Student: The target is a PPC domain-containing DNA-binding protein from Chryseobacterium, possibly just one domain of it. The site mixes strand backbone, greasy side chains and polar groups that already have water for a partner. How does a 64-residue minibinder satisfy them all?

The target sequence is: MNSQIVTGNLWTAHKIEDCYIVKLQDKANITEALNDFIAYEKIKSGNISGVGIVKEMTLRFLDPTVKQYLYTHLNNPIDVQDISGCISESEGKPVLFLNATMEWKNETTLSGQLMDAKVYGCTEFLFYSINNTEMFTEKCLNLGKTSSWSFN

The starting binder is: MEIKQIGKKLALIEQGNNSVRANFIDLETGEKGPVTVYVDHEIASPEILEAQKKRVLEVLEFLN

A model of the two together, with the target as the first chain:
């Protein structure tokens, strides 16, 4: 079993086979850092999940009443219990989609597509690479648009 | 412009053409804090602005 440590700007990744543990440092822009990791390791597709405290967060949410995306911008640090999503190709380039979910005392949930945020302290991500990804790529791109999964 | 009580805090809510923003008010100093949350969209319409206000209130309740 081969393992490697790869380091970039404000991120460190431990690679074990098709799996990476990616740690982002304080003040890292999450989308910038993860896209840098994706480019550095030449990742084309896969699932990603993580947790941590973030600030300066922008969420995108499809409001069901008006059927329009509303952008919600929050300044204060927030503990995000689930940051999950995928990487897929669109027009030959990798595209990262992330969703964030925050829960308050298990009674109130705030969620949406994570468009941007800054690490407050540290965040950790687990990435799994996926081969033969044509159907996964369609599902991943549609996940950011709240569509159903399809595997054929 | 309106002031709403959110739990034990006060919030100043301001509606623009295509956005709604809110600040919590520091009760000890009486000063308006920085923008706590805002919700925006490219298109201005009454229905979208009402949805933005509803979303701002949901987020303020969550942050309270």
């Amino acid at each position: 079993m081969n393992s490697q440590i790869v380091t970039g700007n404000l991120w460190t990744a431990h690679k074990i086979e098709d799996c990476y543990i990616v740690k982002l440092q304080d003040k890292a822009n999450i989308t910038e850092a993860l896209n840098d990791f994706i480019a550095y390791e030449k990742i084309k597709s896969g699932n990603i999940s993580g947790v941590g405290i973030v600030k300066e967060m922008t969420l995108r949410f499809l409001d069901p009443t008006v059927k329009q995306y509303l952008y919600t911008h929050l300044n204060n640090p927030i503990d995000v219990q689930d940051i999950s999503g995928c990487i897929s190709e669109s027009e030959g380039k990798p595209v990262l989609f992330l969703n964030a979910t925050m829960e308050w005392k298990n009674e109130t949930t705030l969620s949406g597509q994570l468009m941007d945020a800054k690490v407050y302290g540290c965040t950790e991500f687990l990435f799994y690479s996926i081969n033969n990804t044509e159907m996964f790529t369609e599902k991943c791109l549609n996940l950011g648009k709240t569509s159903s999964w399809s595997f054929n | 412009m309106e002031i709403k009580q959110i739990g034990k805090k006060l919030a100043l809510i301001e509606q623009g053409n295509n956005s709604v923003r809110a600040n919590f008010i520091d009760l000890e100093t009486g000063e308006k804090g920085p923008v706590t949350v805002y919700v925006d969209h490219e298109i201005a319409s009454p229905e979208i602005l009402e949805a933005q206000k509803k979303r701002v209130l949901e987020v303020l309740e969550f942050l309270n």

Tutor: It begins by pairing its fourth strand with the target's backbone from Tyr71 to Asn75, while its helix lies across target residues including Val66, Leu74 and Trp104. All structures here are computed, and every effect comes from comparing modelled interfaces, with nothing measured.

Student: Is binding lost with Val35Pro/Gln52Arg/Leu63Arg?

Tutor: Yes, predicted binding declines steeply, and no reliable pose emerges. Originally, the backbone of binder Val35 hydrogen-bonds to target Asn75, Gln52 grazes target Leu70, and Leu63 rests on target Leu74 and Ile78. Proline may disrupt the strand, and arginine may resent that greasy patch, but their effects can't be separated.

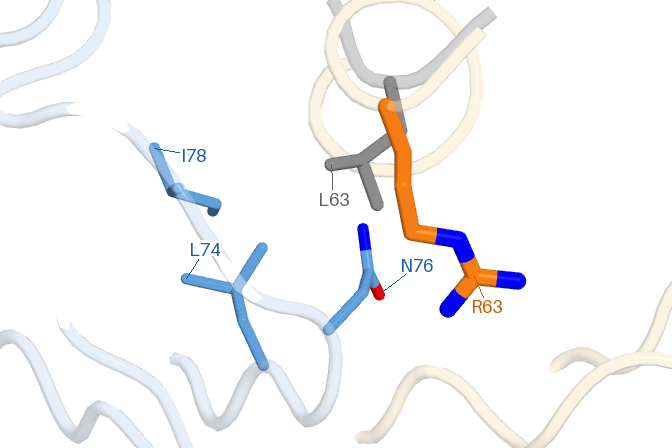
Leu63Arg, laid onto the earlier pose beside target Leu74, Asn76 and Ile78, with the old side chain gray, the new one orange and the target blue. The close-ups each come from a single predicted structure, whose polar contacts are dashed; the text follows the consensus of the predictions, so the two can differ.

Student: I'm deciding whether to order His41Met. Does it bind better or worse than the starting design?

Tutor: Much worse; predicted binding drops. The binder's loop histidine hydrogen-bonds to target Gln68 and the backbone of Tyr69, and packs against Gln68 and Leu70. Methionine only brushes that surface, and the pose shifts. A polar anchor seems to matter here.

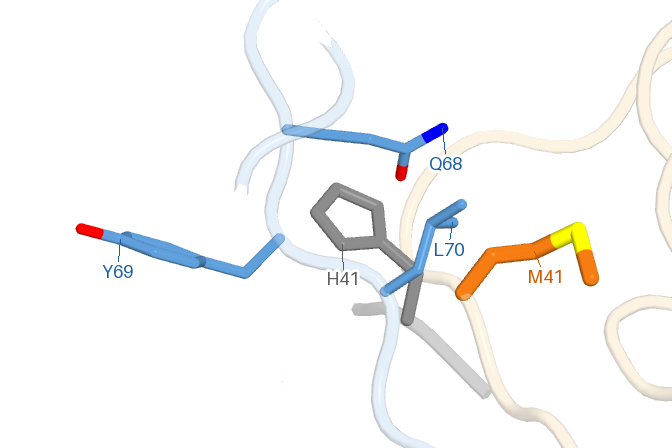
His41Met with target Gln68, Tyr69 and Leu70.

Student: Suppose someone swaps in Glu58Met. Is that an upgrade?

Tutor: Yes, a predicted upgrade. The glutamate, on the binder's helix, has no stable partner, whereas methionine packs against target Phe151. A flexible nonpolar chain plausibly suits an aromatic ring better than a charge does. Binder Val37 also gains contact with target Thr72, though Val39 leaves target Leu70. This becomes the best design so far.

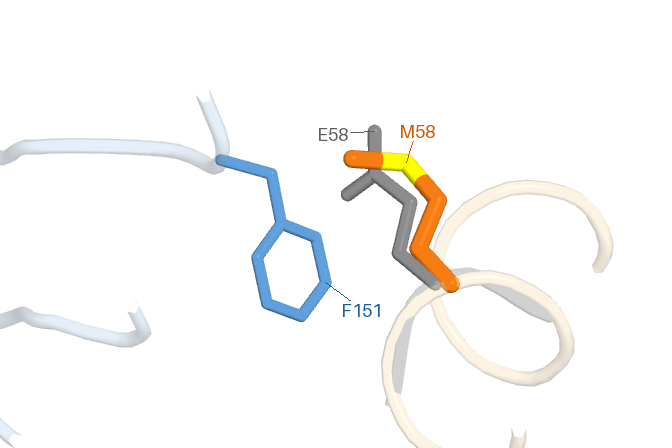
Glu58Met with target Phe151.

Student: Does Ile48Arg/Ala51Tyr/Phe62Ser make it a better binder?

Tutor: No, a worse one in the model. All three lie on the helix. Arg48 loses isoleucine's packing against target Val66 and Gln68, while Tyr51 covers target Thr65 and Val66. Ser62 abandons the ring's contacts with target Met102, Trp104, Thr109 and Leu110, and the pose moves. Lost nonpolar packing is a likely cause, though no single mutation can be blamed.

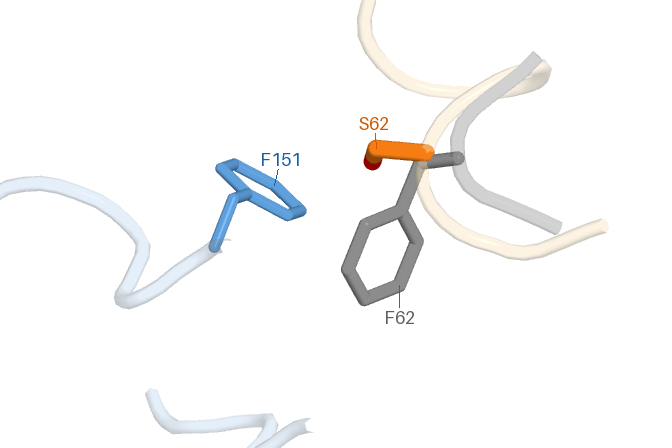
Phe62Ser with target Phe151, the old binder laid onto the new pose.

Student: Predict the outcome of Asn64Leu on complex formation.

Tutor: Complex formation is predicted to be disfavoured. The binder's terminal asparagine has no lasting contact. Leu64 hydrogen-bonds to target Lys105, but through its backbone, which needs no leucine. Meanwhile the binder shifts, losing packing on target Val66, Tyr71 and Thr72. Why it moves is unclear.

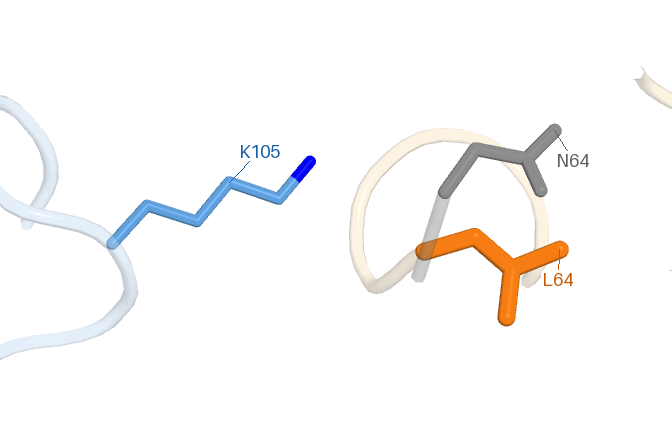
Asn64Leu with target Lys105, the old binder laid onto the new pose.

Student: Before I put Ile48Thr on the order sheet, does it hurt binding?

Tutor: Yes, predicted binding suffers. Isoleucine lies against target Val66 and Gln68, but the smaller, more polar threonine hardly reaches Gln68. The pose shifts, and binder Ala51 and Arg55 come away from target Val66 and Phe61. In this design, threonine apparently gives up packing without a compensating bond.

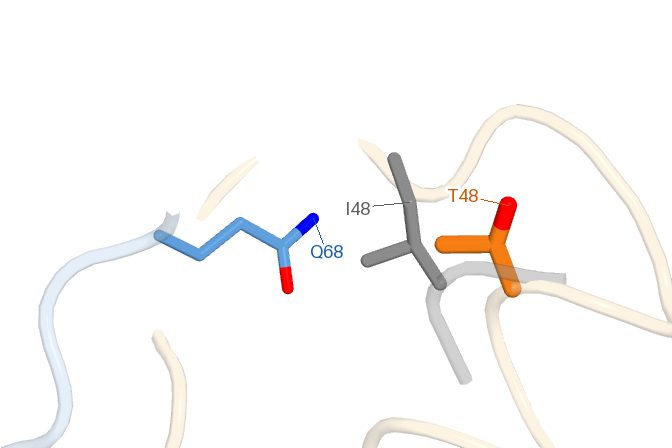
Ile48Thr with target Gln68, the old binder laid onto the new pose.

Student: Is binding lost with Glu31Thr/Asp40Asn/Phe62Ile?

Tutor: Yes, the model shows a large decline. On the strand, Thr31 loses glutamate's hydrogen bond to target Asn76. In the loop, Asn40 trades packing on target Tyr71 for hydrogen bonds to its backbone and to His73. Ile62 touches target Trp104 and Thr108 but misses Met102, Thr109 and Leu110. I suspect the missing ring, although this candidate doesn't isolate it.

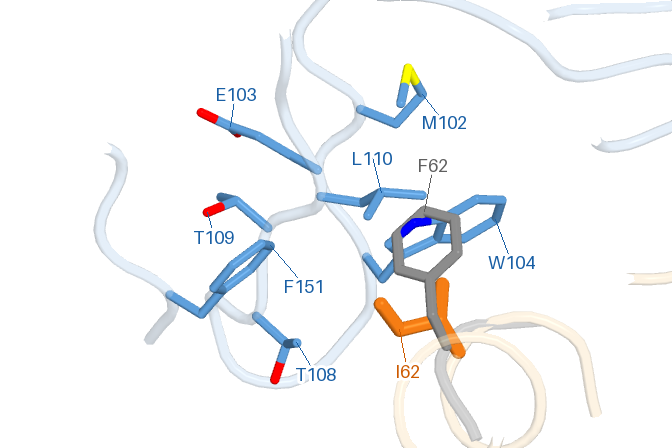
Phe62Ile with target Met102, Glu103, Trp104, Thr108, Thr109, Leu110 and Phe151.

Student: I'm considering ordering Ala51Ser. Better or worse than the best design so far?

Tutor: Far worse, by prediction. Alanine's methyl group sits against target Val66, and serine exchanges that for a hydrogen bond to target Asp63. In this setting the bond may not repay the cost of stripping water from both partners, but so small a change hardly explains the size of the drop.

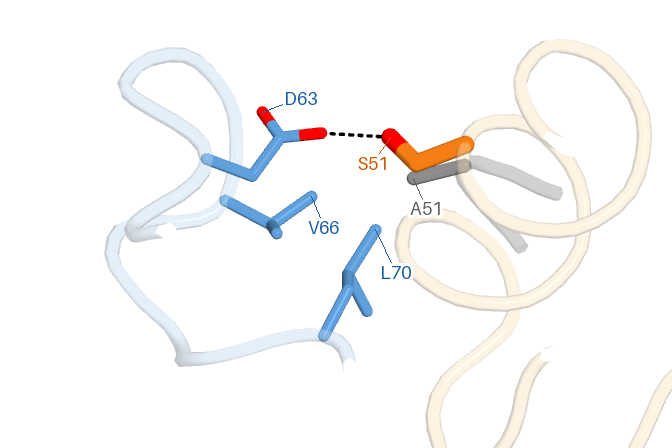
Ala51Ser with target Asp63, Val66 and Leu70.

Student: Suppose we swap in Pro34Ser/Ile48Thr/Ala51Ser. Would that be an upgrade?

Tutor: Yes, it is a predicted upgrade, and all three are carried forward with Met58. Pro34 only skims the target strand, whereas Ser34 pairs backbone to backbone with target Asn75. Thr48 replaces isoleucine's packing with a hydrogen bond to target Gln68. Ser51 sits lightly near target Asp63 and Val66, and binder Gln52 settles onto target Leu70.

Both helix mutations are unfavourable alone, so context matters. Removing proline frees a backbone NH and may seat the strand in a way that suits them, but Pro34Ser is never seen by itself.

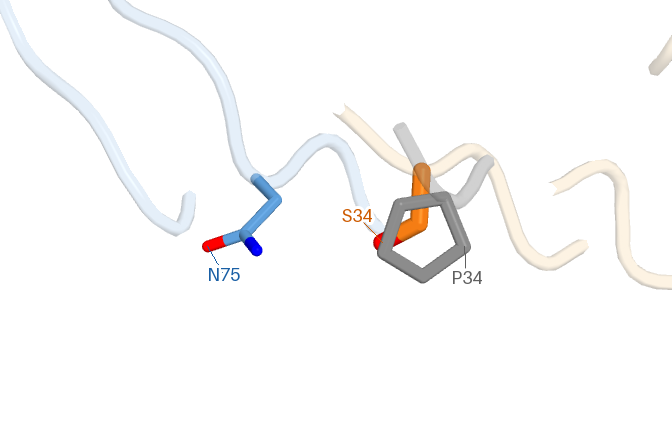
Pro34Ser with target Asn75.

Student: Does Phe24Leu/Val37Ala/Ser51Arg make this a better binder?

Tutor: No, a much worse one, as modelled. Position 24, on the third strand, is barely in reach of target Asn76 either way. Ala37 loses valine's packing on target Leu70 and Thr72. Arg51 forms a salt bridge with target Asp63, while binder Thr48 loses its bond to target Gln68. Whatever the salt bridge contributes, it doesn't rescue the combination.

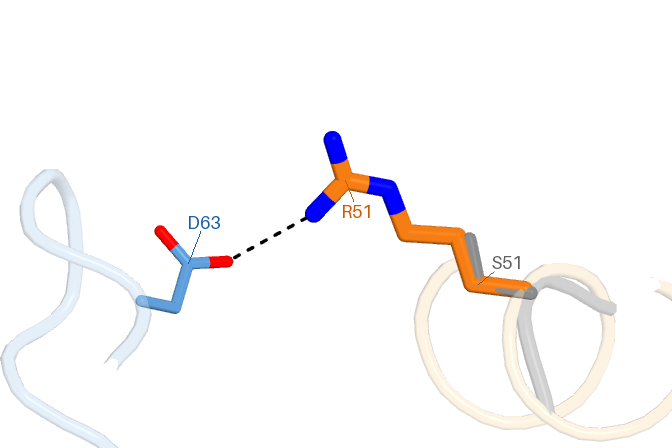
Ser51Arg with target Asp63, the old binder laid onto the new pose.

Student: What do you predict for complex formation with Ser51Phe?

Tutor: It is predicted to be disfavoured. Where serine makes only glancing contact, the ring packs on target Thr65 and Val66. However, binder Val37 and Gln52 both lose target Leu70. The bulk probably props the binder away from that leucine.

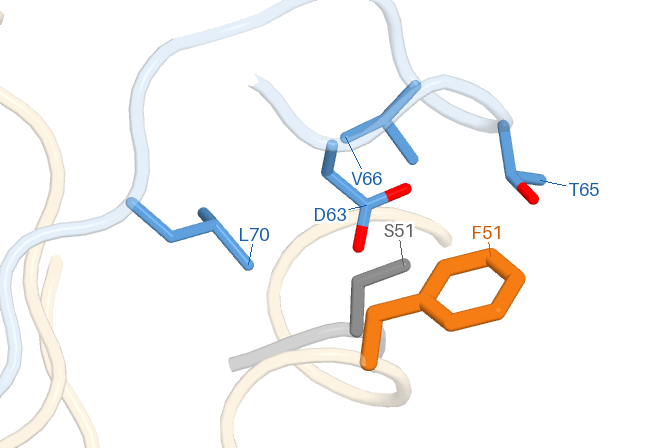
Ser51Phe with target Asp63, Thr65, Val66 and Leu70.

Student: Before Thr48Val goes on the order sheet, does it hurt binding?

Tutor: No, it's essentially neutral in the prediction, so threonine stays. Valine has a similar shape, with a methyl in place of the hydroxyl. It gives up the hydrogen bond to target Gln68 and packs on target Val66, apparently an even trade.

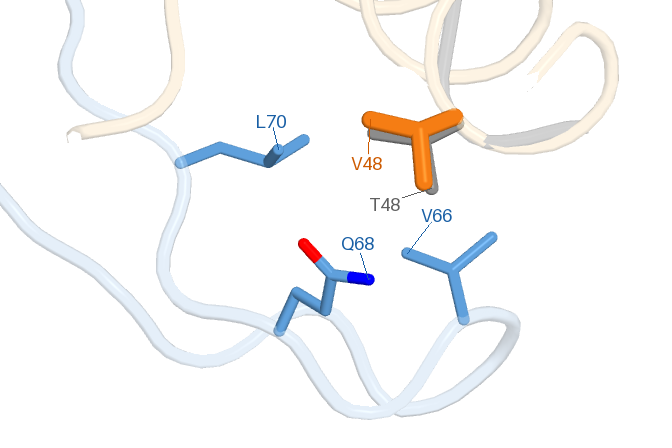
Thr48Val with target Val66, Gln68 and Leu70.

Student: Is binding lost with Val37Ala alone?

Tutor: Yes, predicted binding falls sharply. Valine reaches from the binder's strand onto target Leu70 and Thr72, and alanine is too short to do more than graze them. Valine also favours strand geometry, so both packing and shape may suffer. This mutation could account for much of the loss in the earlier candidate containing it.

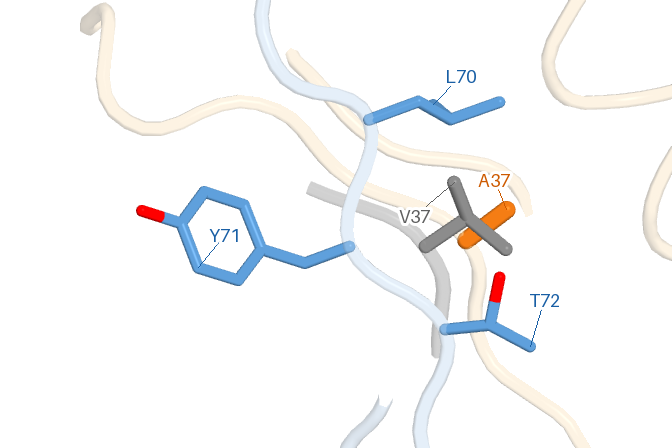
Val37Ala with target Leu70, Tyr71 and Thr72.

Student: If I order Glu47Lys, should I expect better or worse binding?

Tutor: Neither, it's predicted to be about the same, and glutamate stays. Both side chains lean from the helix onto target Val66. Since reversing the charge matters so little, the contact probably uses the hydrocarbon stem they share.

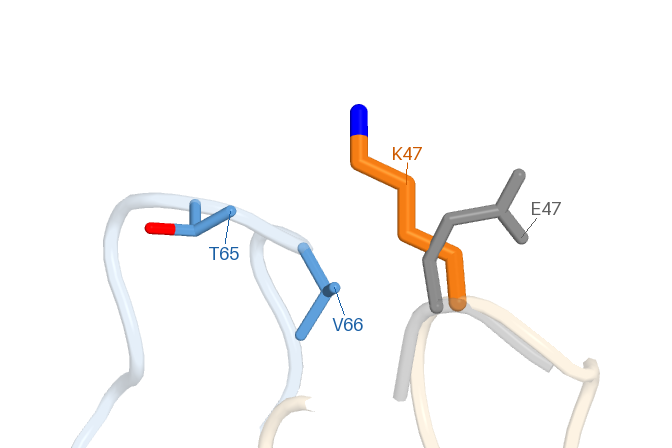
Glu47Lys with target Thr65 and Val66.

Student: Suppose someone tries Ser34Gly/Val39Ala/Ser51Tyr. An upgrade?

Tutor: No, a large predicted downgrade. Gly34 keeps the backbone pairing with target Asn75, and loop position 39 touches the target only lightly before and after. Tyr51 presses onto target Phe61, Asp63 and Leu70, while binder Val37 and Gln52 lose Leu70 and Thr48 loses target Gln68. That resembles the crowding with Phe51, though glycine's flexibility or the shorter Ala39 could contribute.

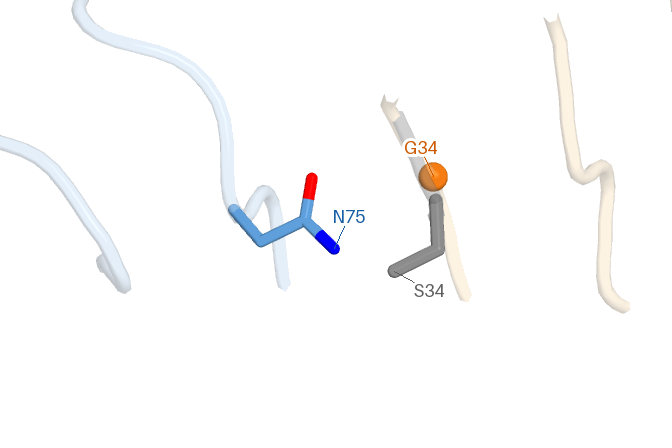
Ser34Gly with target Asn75.

Student: Does Ser34His make it a better binder?

Tutor: No, the model finds it no different, and serine is kept. Histidine preserves the backbone pairing with target Asn75 and adds packing against it, while binder Val59 slips off target Leu74. The backbone seems to count for more than the side chain here.

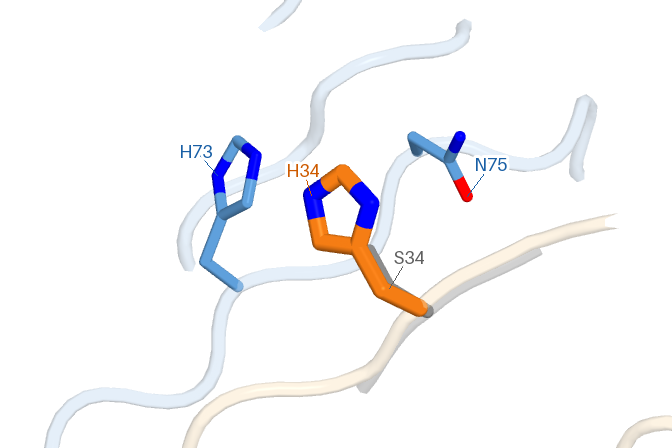
Ser34His with target His73 and Asn75.

Student: Predict how Val35Pro on its own affects complex formation.

Tutor: It is predicted to be strongly disfavoured. Valine only brushes target Thr72 and His73, and proline actually gains packing on target Leu74. But the pose shifts, binder Ser34 loses its backbone pairing with target Asn75, and Val37 and Thr48 lose target Thr72 and Gln68, respectively. Proline's rigid ring and missing NH probably distort the strand.

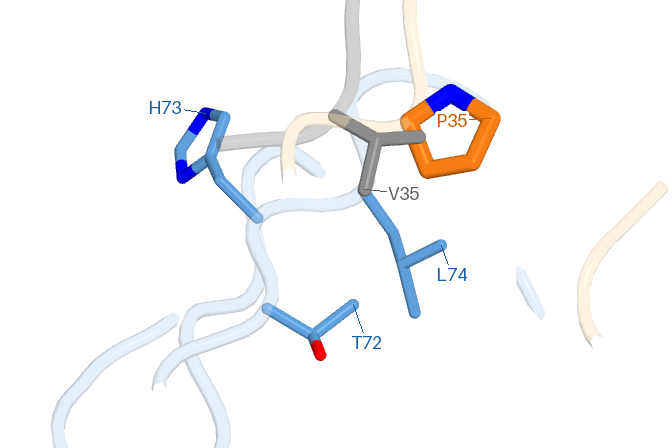
Val35Pro with target Thr72, His73 and Leu74.

Student: Before I order Gln52Val, tell me, does it hurt binding?

Tutor: No, its predicted effect is essentially neutral, so glutamine remains. The shorter valine withdraws from target Leu70, but binder Val35 and Ser51 pick up packing on target Leu74 and Val66. Those gains may offset the loss.

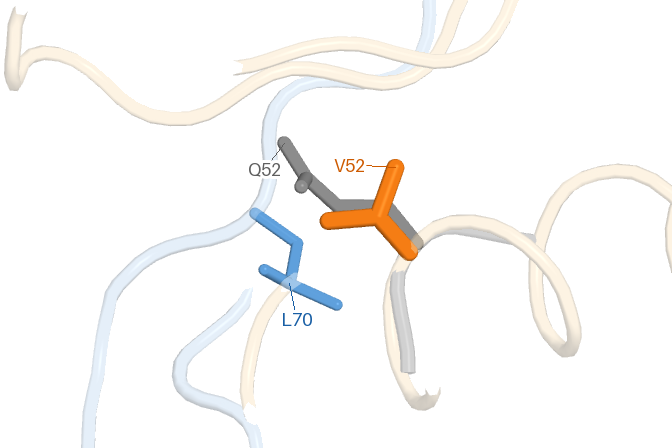
Gln52Val with target Leu70.

Student: Is binding lost with Val59Met?

Tutor: No, predicted binding is preserved, without a clear gain. Valine packs from the helix onto target Leu74, and methionine extends to Thr72 and Leu110 as well. Binder Arg55 loses its hydrogen bond to target Thr72, though, and Phe62 leaves target Glu103. The extra reach seems to come at its neighbours' expense, and valine stays.

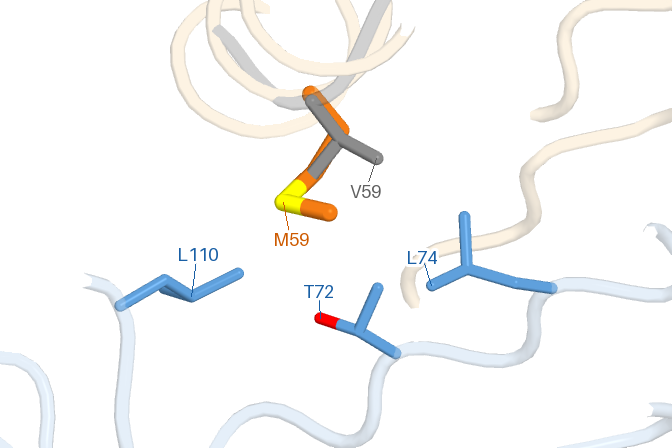
Val59Met with target Thr72, Leu74 and Leu110.

Student: Which design is best overall?

Tutor: The one carrying Pro34Ser/Ile48Thr/Ala51Ser/Glu58Met. It is predicted to bind far better than the start, with a confidently modelled interface.

Its sequence is: MEIKQIGKKLALIEQGNNSVRANFIDLETGEKGSVTVYVDHEIASPETLESQKKRVLMVLEFLN

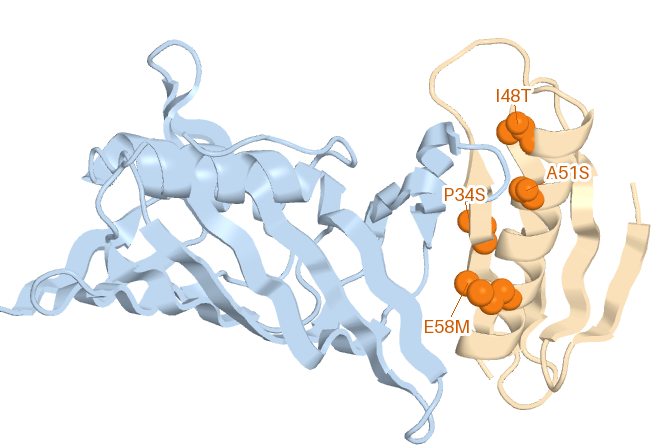
The final complex, with the target pale blue, the binder pale orange and the side chains that differ from the start as orange spheres.

Student: So what does this target want from a binder?

Tutor: The predictions favour an undistorted strand. Binder Ser34, Thr36 and Tyr38 pair with the backbone of target Asn75, His73 and Tyr71, a register two residues away from the starting one. Position 34 accepts serine or histidine, position 37 needs valine's bulk against target Leu70 and Thr72, and position 41 prefers histidine's hydrogen bonding near target Gln68.

On the helix, they favour nonpolar residues at 59 and 63 against target Leu74, with Arg55 spanning target Phe61 and Thr72. Phe62 covers the patch around target Met102, Trp104 and Leu110, though its replacements are only seen alongside other mutations. Methionine beats glutamate at 58, even if its contact with target Phe151 isn't a steady feature of the final model. Positions 47, 48, 52 and 59 allow some variation.

Avoid proline at 35, alanine at 37, leucine at 64 and bulk at 51. Keep Thr48 and Ser51 together with Ser34, since their predicted value depends on the design around them.